Q: What chemical problem does this site on thioredoxin domain-containing protein 17, from Endopterygota, pose?

A: It mixes exposed nonpolar side chains with charged residues and open loops, so a binder must cover greasy surface while accommodating the polar groups beside it. The structures and binding effects here are all computed, and none of these binders has been made or tested.

Q: These are the sequences.

Target: MVHKHHVAGYDAFVAFMKDFNGNGGAINILFTGAKLENGLSWCGDCVDAAPYIEKAIETNAPENSHFIYVDVGDRPTWKDMNNPFRKDTNTHLSVIPTMIRWKQPQRLEGEQCGKADLLELFFSEDD

Starting binder: QKISFFNFYNDDGDRFSIRDMIEWILKLARRIKKTGSPDILEVVIEQLQRLIELIKEELEKAQ

Predicted complex (target, then binder):
């Protein structure tokens, strides 16, 4: 089973990760734009990638791994070059969606997050 | 300092090593060999550029 978590904003993200322990399971994080009142993110690339990401979690994510959805804010907040998600050395975001494995090198950015073969490779623990 | 340059440090301490980064890139490269996918090749190029930039930052700090 994959443990899912939802966090909104940078301060909540830092607080959540400070005390978070995966108990040996992989910790994967998706950074995505805030949802509008219609329930869809303002970020078109995030909307496009979402169904592929959910399918990959279902089919490829390791048992007992963690998947954390991080809302980076509305469009003005994201477009601000002083956004702390852009500056933080642990995230260093330049684009959304961005998917990372926490404290590991695996990373997919932008349209890469909507590619089934790349998502399969991202979640794979072997080879 | 010596071997410490092979780990990318942040405010929270160790992240991952240059070896870890190279292993991720090799995993991607092996899949290209099997499939020939240009999407995977683009990721390899980007991860190599990321690795180069991280190494350059460490060299700049040493100067």
């Amino acid at each position: 089973m994959v443990h899912k978590h939802h966090v909104a904003g940078y301060d909540a993200f830092v607080a959540f990760m400070k005390d978070f322990n995966g108990n040996g399971g992989a910790i994967n994080i998706l950074f995505t734009g805030a949802k509008l009142e219609n329930g869809l993110s303002w970020c078109g690339d995030c909307v496009d990638a979402a169904p592929y990401i959910e399918k990959a979690i279902e089919t490829n994510a390791p048992e007992n791994s963690h998947f954390i959805y991080v809302d980076v804010g509305d469009r003005p907040t994201w477009k601000d070059m002083n956004n702390p998600f852009r500056k933080d050395t642990n995230t260093h975001l330049s684009v959304i969606p961005t998917m990372i494995r926490w404290k590991q090198p695996q990373r997919l950015e932008g349209e890469q997050c909507g590619k089934a073969d790349l998502l399969e490779l991202f979640f794979s623990e072997d080879d | 300092q010596k071997i410490s340059f092979f780990n990318f440090y942040n405010d929270d301490g160790d992240r991952f090593s240059i070896r870890d980064m190279i292993e991720w890139i090799l995993k991607l490269a092996r899949r290209i060999k099997k499939t020939g996918s240009p999407d995977i090749l683009e990721v390899v190029i980007e991860q190599l550029q990321r690795l180069i930039e991280l190494i350059k930052e460490e060299l700049e700090k040493a100067q």

What happens on changing the binder's methionine 21 to leucine and isoleucine 32 to tyrosine?

A: Predicted binding is stronger, and this becomes the running best. Leu21 rests on target Pro105 as methionine does, and neither residue at 32 has a steady contact. Binder Leu28 gains target Leu121, while the binder loses hydrogen bonds to target Thr89 and Asn90 and packing on Phe122. Neither substitution can be credited separately.

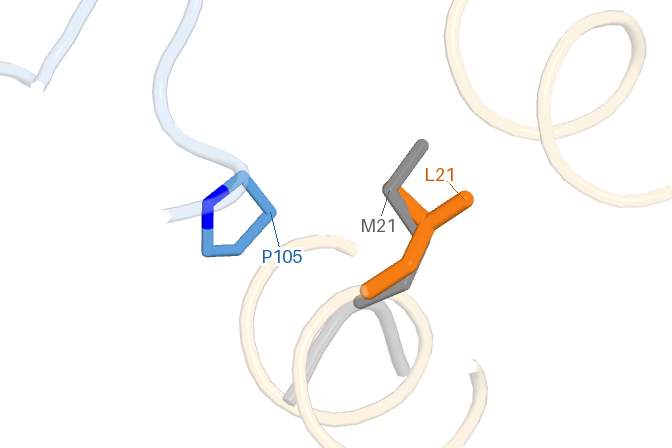
Methionine 21 to leucine beside target Pro105, with the old side chain gray, the new orange and the target blue. Here and below, any dashes link polar atoms that lie close in one sampled model; the discussion ignores those that don't recur across predictions.

Q: On that design, what about phenylalanine 16 to leucine?

A: Predicted binding weakens. Binder Phe16 lies against target Lys103, Gln104 and Pro105. Leucine loses Lys103, probably because it is too small to span that stretch.

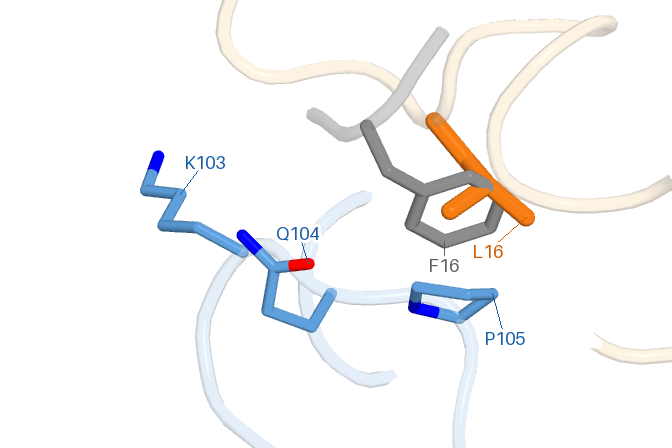
Phenylalanine 16 to leucine, with target Lys103, Gln104 and Pro105.

Q: Glycine 13 to aspartate, with leucine 21 to tyrosine?

A: The pair gives much weaker predicted binding. Binder position 13 loses a faint contact with target Lys103. Tyr21 still meets target Pro105, but binder Arg50 loses its hydrogen bond to that proline's backbone. The larger ring may disturb the fit, though this design alone cannot assign blame.

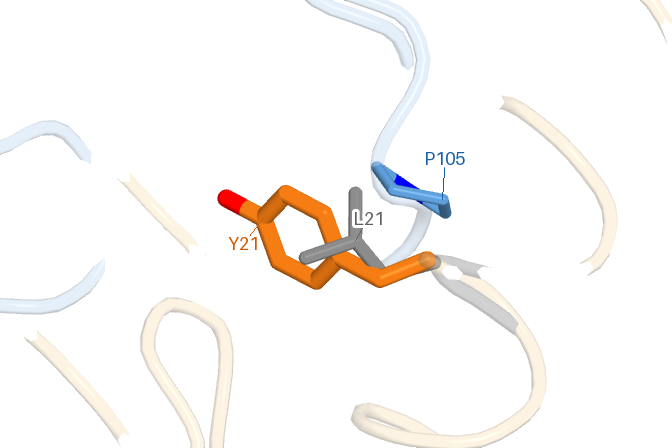
Leucine 21 to tyrosine beside target Pro105.

Q: How does phenylalanine 16 to isoleucine fare?

A: Predicted binding is weaker. Like leucine, isoleucine keeps target Gln104 and Pro105 but misses Lys103, and binder Leu21 also comes off Pro105. Being nonpolar seems insufficient here.

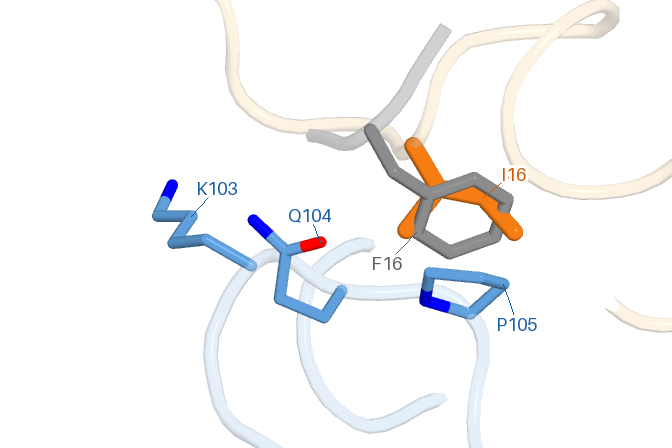
Phenylalanine 16 to isoleucine, with target Lys103, Gln104 and Pro105.

Q: And tryptophan 24 to leucine?

A: Predicted binding becomes far weaker. Binder Trp24 reaches from target Pro105 and Gln106 across to Leu121, which leucine fails to contact. The broad ring apparently bridges the target's loop and helix.

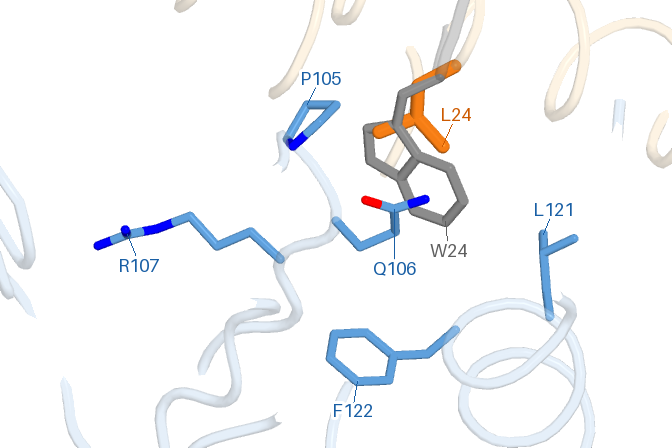
Tryptophan 24 to leucine, with target Pro105, Gln106 and Leu121.

Q: What of phenylalanine 16 to tryptophan plus lysine 27 to tyrosine?

A: Much weaker binding is predicted. In the running best, binder Phe16 covers the target loop, while Lys27 lies on target Leu121 and hydrogen bonds to the Ser124 backbone. With both replaced, the binder cannot be placed reliably, so contacts offer no explanation.

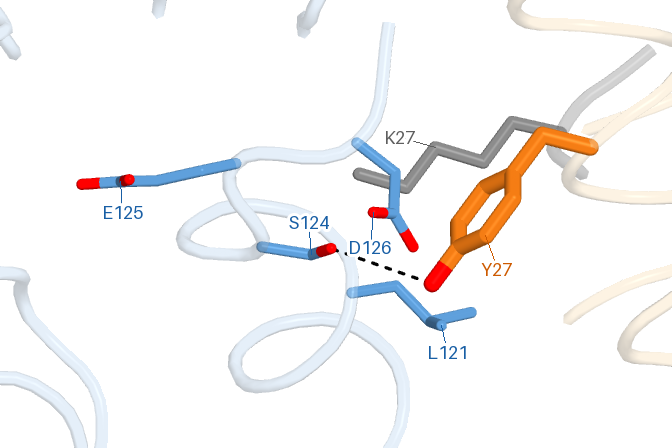
Lysine 27 to tyrosine, with target Leu121 and Ser124.

Q: Lysine 27 to serine?

A: This weakens predicted binding. Serine only grazes target Leu121 and Asp127, and the bond to Ser124 disappears. It is probably too short for either of lysine's jobs, packing with its carbon chain and donating a hydrogen bond at its tip.

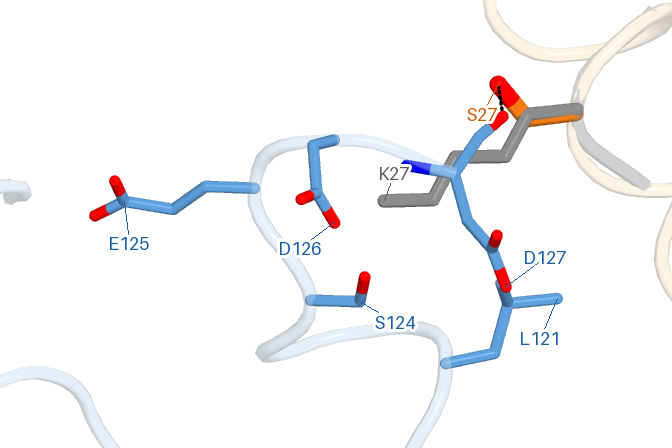
Lysine 27 to serine, with target Leu121, Ser124 and Asp127.

Q: Suppose aspartate 14 to methionine accompanies phenylalanine 16 to isoleucine?

A: Predicted binding comes out weaker. Binder Asp14 has a salt bridge and a backbone hydrogen bond with target Lys103, which methionine trades for packing on target Asn90 and Trp102. Ile16 again misses Lys103. Isoleucine is unfavorable alone, so methionine's own effect is unclear.

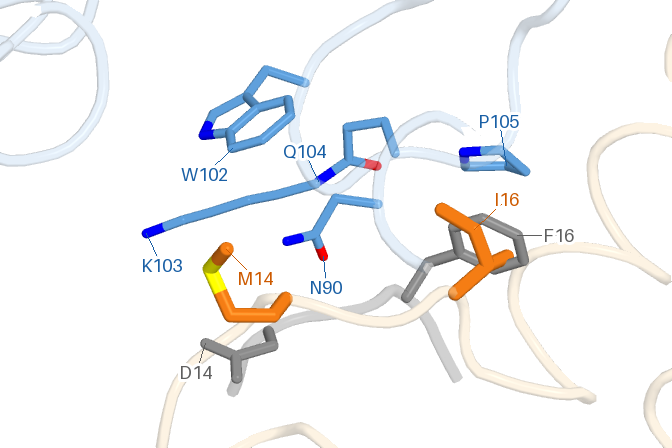
Aspartate 14 to methionine and phenylalanine 16 to isoleucine, with target Asn90, Trp102, Lys103, Gln104 and Pro105.

Q: Phenylalanine 16 to glutamate, together with lysine 27 to leucine?

A: Predicted binding is far weaker. The binder shifts position, and Glu16 has no lasting hold on the target loop. Leu27 keeps target Leu121, but its side chain cannot hydrogen bond to Ser124. Either loss could matter.

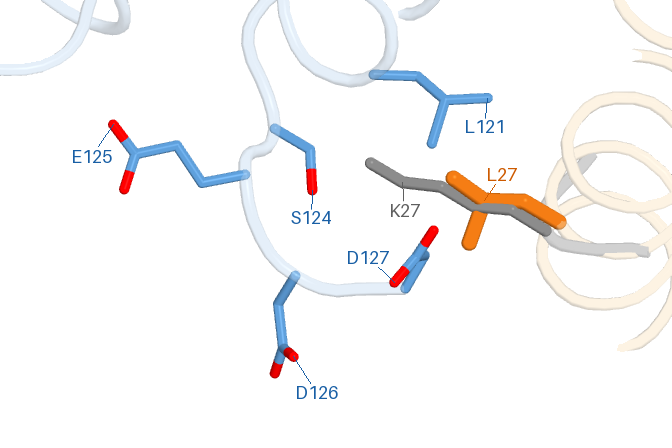
Lysine 27 to leucine, with target Leu121 and Ser124.

Q: What does arginine 31 to glutamine do?

A: It leaves predicted binding about the same, and is not kept. Glutamine gives up the salt bridge to target Glu120 but still leans on Leu121. The bridge seems to add little, as is common for charge pairs exposed to water.

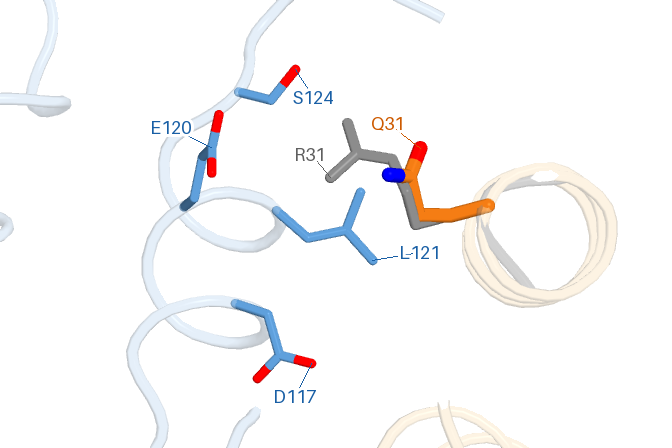
Arginine 31 to glutamine, with target Glu120 and Leu121.

Q: Aspartate 20 to leucine, with lysine 27 to valine?

A: Together they make predicted binding much weaker. Leu20 touches target Pro105 as aspartate does. Val27 retains target Leu121 without the Ser124 bond, and binder Phe16 loses target Lys103. The missing bond may contribute, but the substitutions cannot be separated.

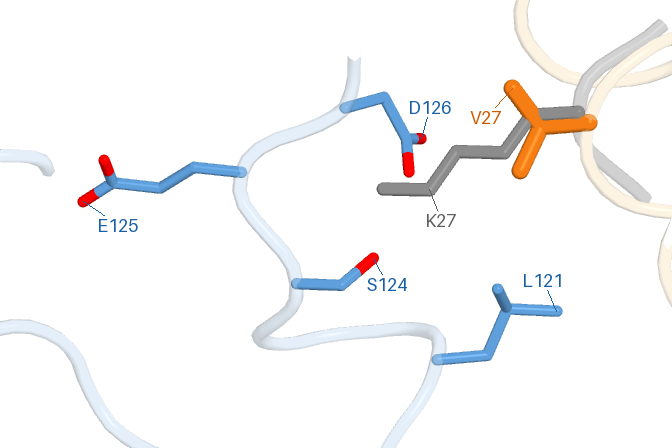
Lysine 27 to valine, with target Leu121 and Ser124.

Q: And arginine 30 to lysine?

A: Predicted binding hardly changes, so arginine stays. Arginine just brushes target Asp127, whereas lysine hydrogen bonds to its backbone. A bond to the presumably mobile end of the chain may be worth little.

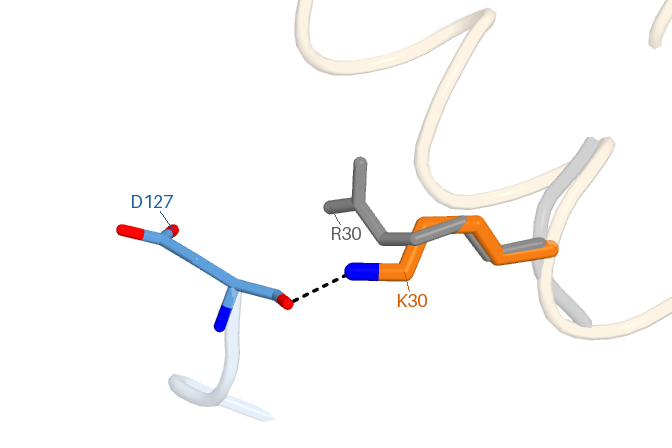
Arginine 30 to lysine beside target Asp127.

Q: What about glycine 13 to aspartate alone?

A: Predicted binding is stronger, making this the running best. Glycine skims target Lys103 and aspartate has no steady partner, so its contacts do not explain the gain. The result does suggest that binder Tyr21 is the liability in the earlier pairing.

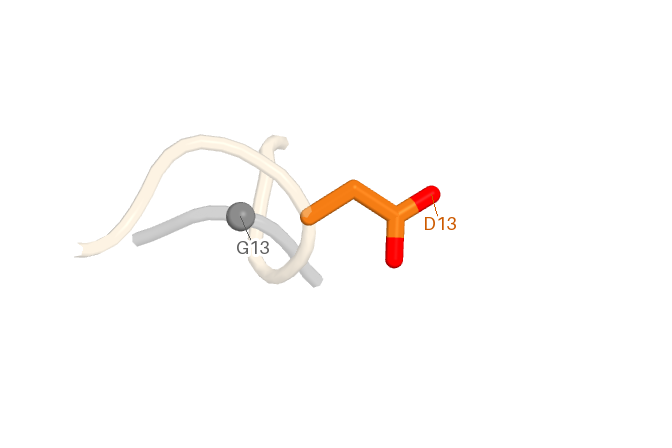
Glycine 13 to aspartate, with no target residue close enough to draw.

Q: From there, asparagine 7 to serine and phenylalanine 16 to glutamine?

A: Weaker binding is predicted. Both residues at binder position 7 merely graze target Asn90. Gln16 loses phenylalanine's packing along the target loop and its backbone-to-backbone hydrogen bond with Lys103. The binder shifts, and its Arg50 leaves target Arg107. Losing the ring is the likelier cause, though it is not isolated here.

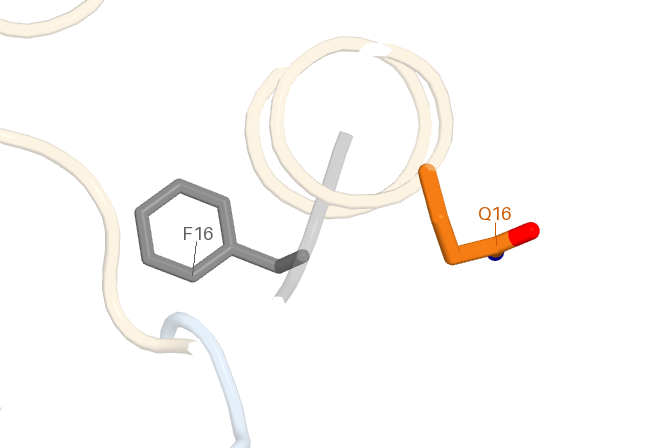
Phenylalanine 16 to glutamine, with the old binder laid onto the new pose and no target residue close enough to draw.

Q: Glutamate 42 to lysine?

A: Predicted binding is essentially unchanged, and glutamate stays. It has only a marginal contact with target Gln112, and lysine has no steady one. Binder Asn10 gains a hydrogen bond to target Asn90 and binder Asp14 packs on target Lys103, without evident benefit.

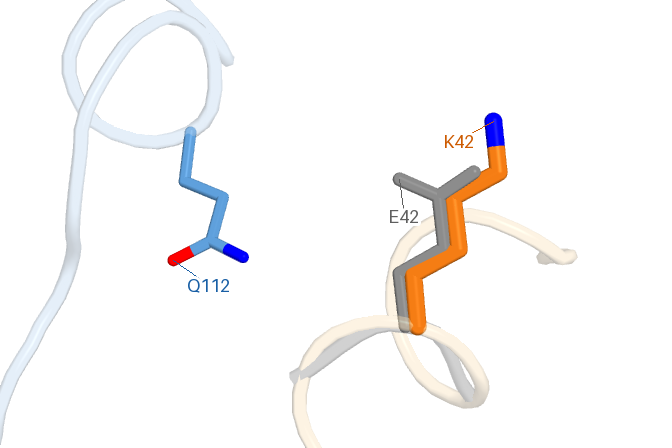
Glutamate 42 to lysine near target Gln112.

Q: How about glutamate 46 to threonine?

A: Predicted binding grows stronger, and this is the new running best. Binder Glu46 hydrogen bonds to target Gln112 but sits near the equally negative Glu109. Neutral threonine only brushes both, so relief from repulsion probably outweighs the lost bond.

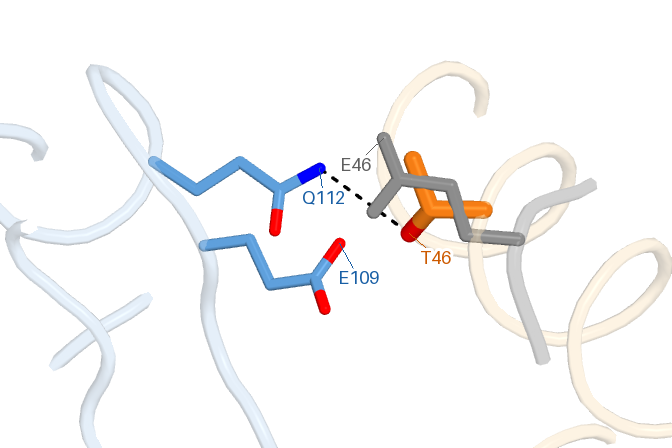
Glutamate 46 to threonine, with target Glu109 and Gln112.

Q: With that in place, phenylalanine 16 to arginine?

A: Predicted binding is weaker. Arginine keeps neither the packing on target Lys103, Gln104 and Pro105 nor the backbone bond to Lys103. A flexible, charged chain seems a poor replacement for the flat ring.

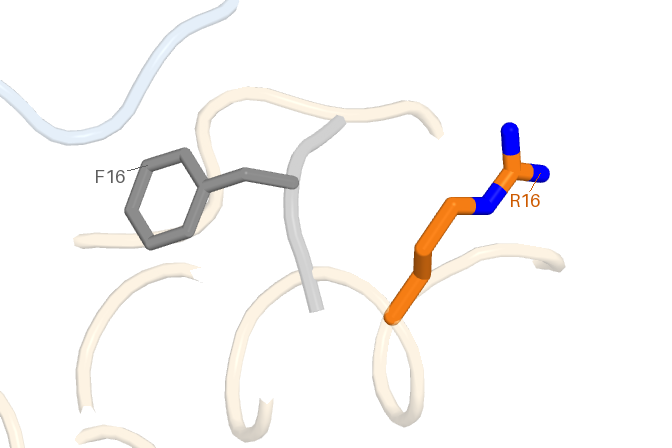
Phenylalanine 16 to arginine, with the old binder laid onto the new pose and no target residue close enough to draw.

Q: Which design is best overall?

A: The one carrying glycine 13 to aspartate, methionine 21 to leucine, isoleucine 32 to tyrosine and glutamate 46 to threonine. Its predicted binding is far stronger than the starting binder's, and its interface is modelled with confidence.

Final binder: QKISFFNFYNDDDDRFSIRDLIEWILKLARRYKKTGSPDILEVVITQLQRLIELIKEELEKAQ

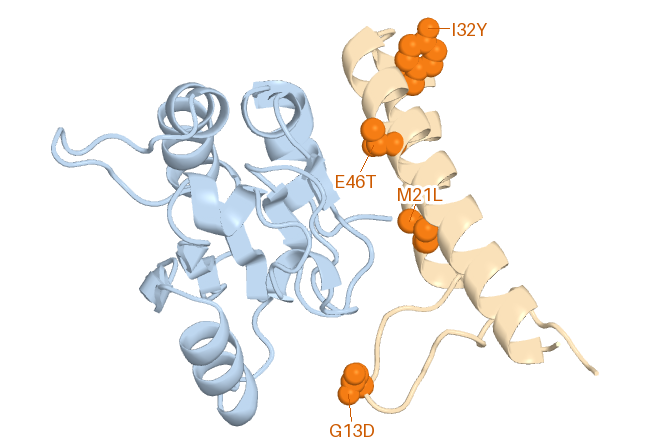
The final complex, with the target pale blue, the binder pale orange and side chains that differ from the start as orange spheres.

Q: What does this target want from a binder?

A: The predictions favor phenylalanine at binder position 16, along target Lys103 to Pro105, and tryptophan at 24, spanning target Pro105 and Leu121. At 27 they favor lysine, which both packs on target Leu121 and reaches the Ser124 backbone. Binder Leu21, Leu28 and Val43 add nonpolar contact, and Ser37, Asp39 and Arg50 add polar links, though their separate contributions are unknown.

They also favor aspartate at binder position 13, for unclear reasons, and neutral threonine at 46, beside target Glu109. Positions 30, 31 and 42 tolerate the substitutions tried. The predictions argue against replacing the rings at 16 and 24, shortening Lys27, putting a negative charge at 46 and, less directly, placing a bulky ring at 21.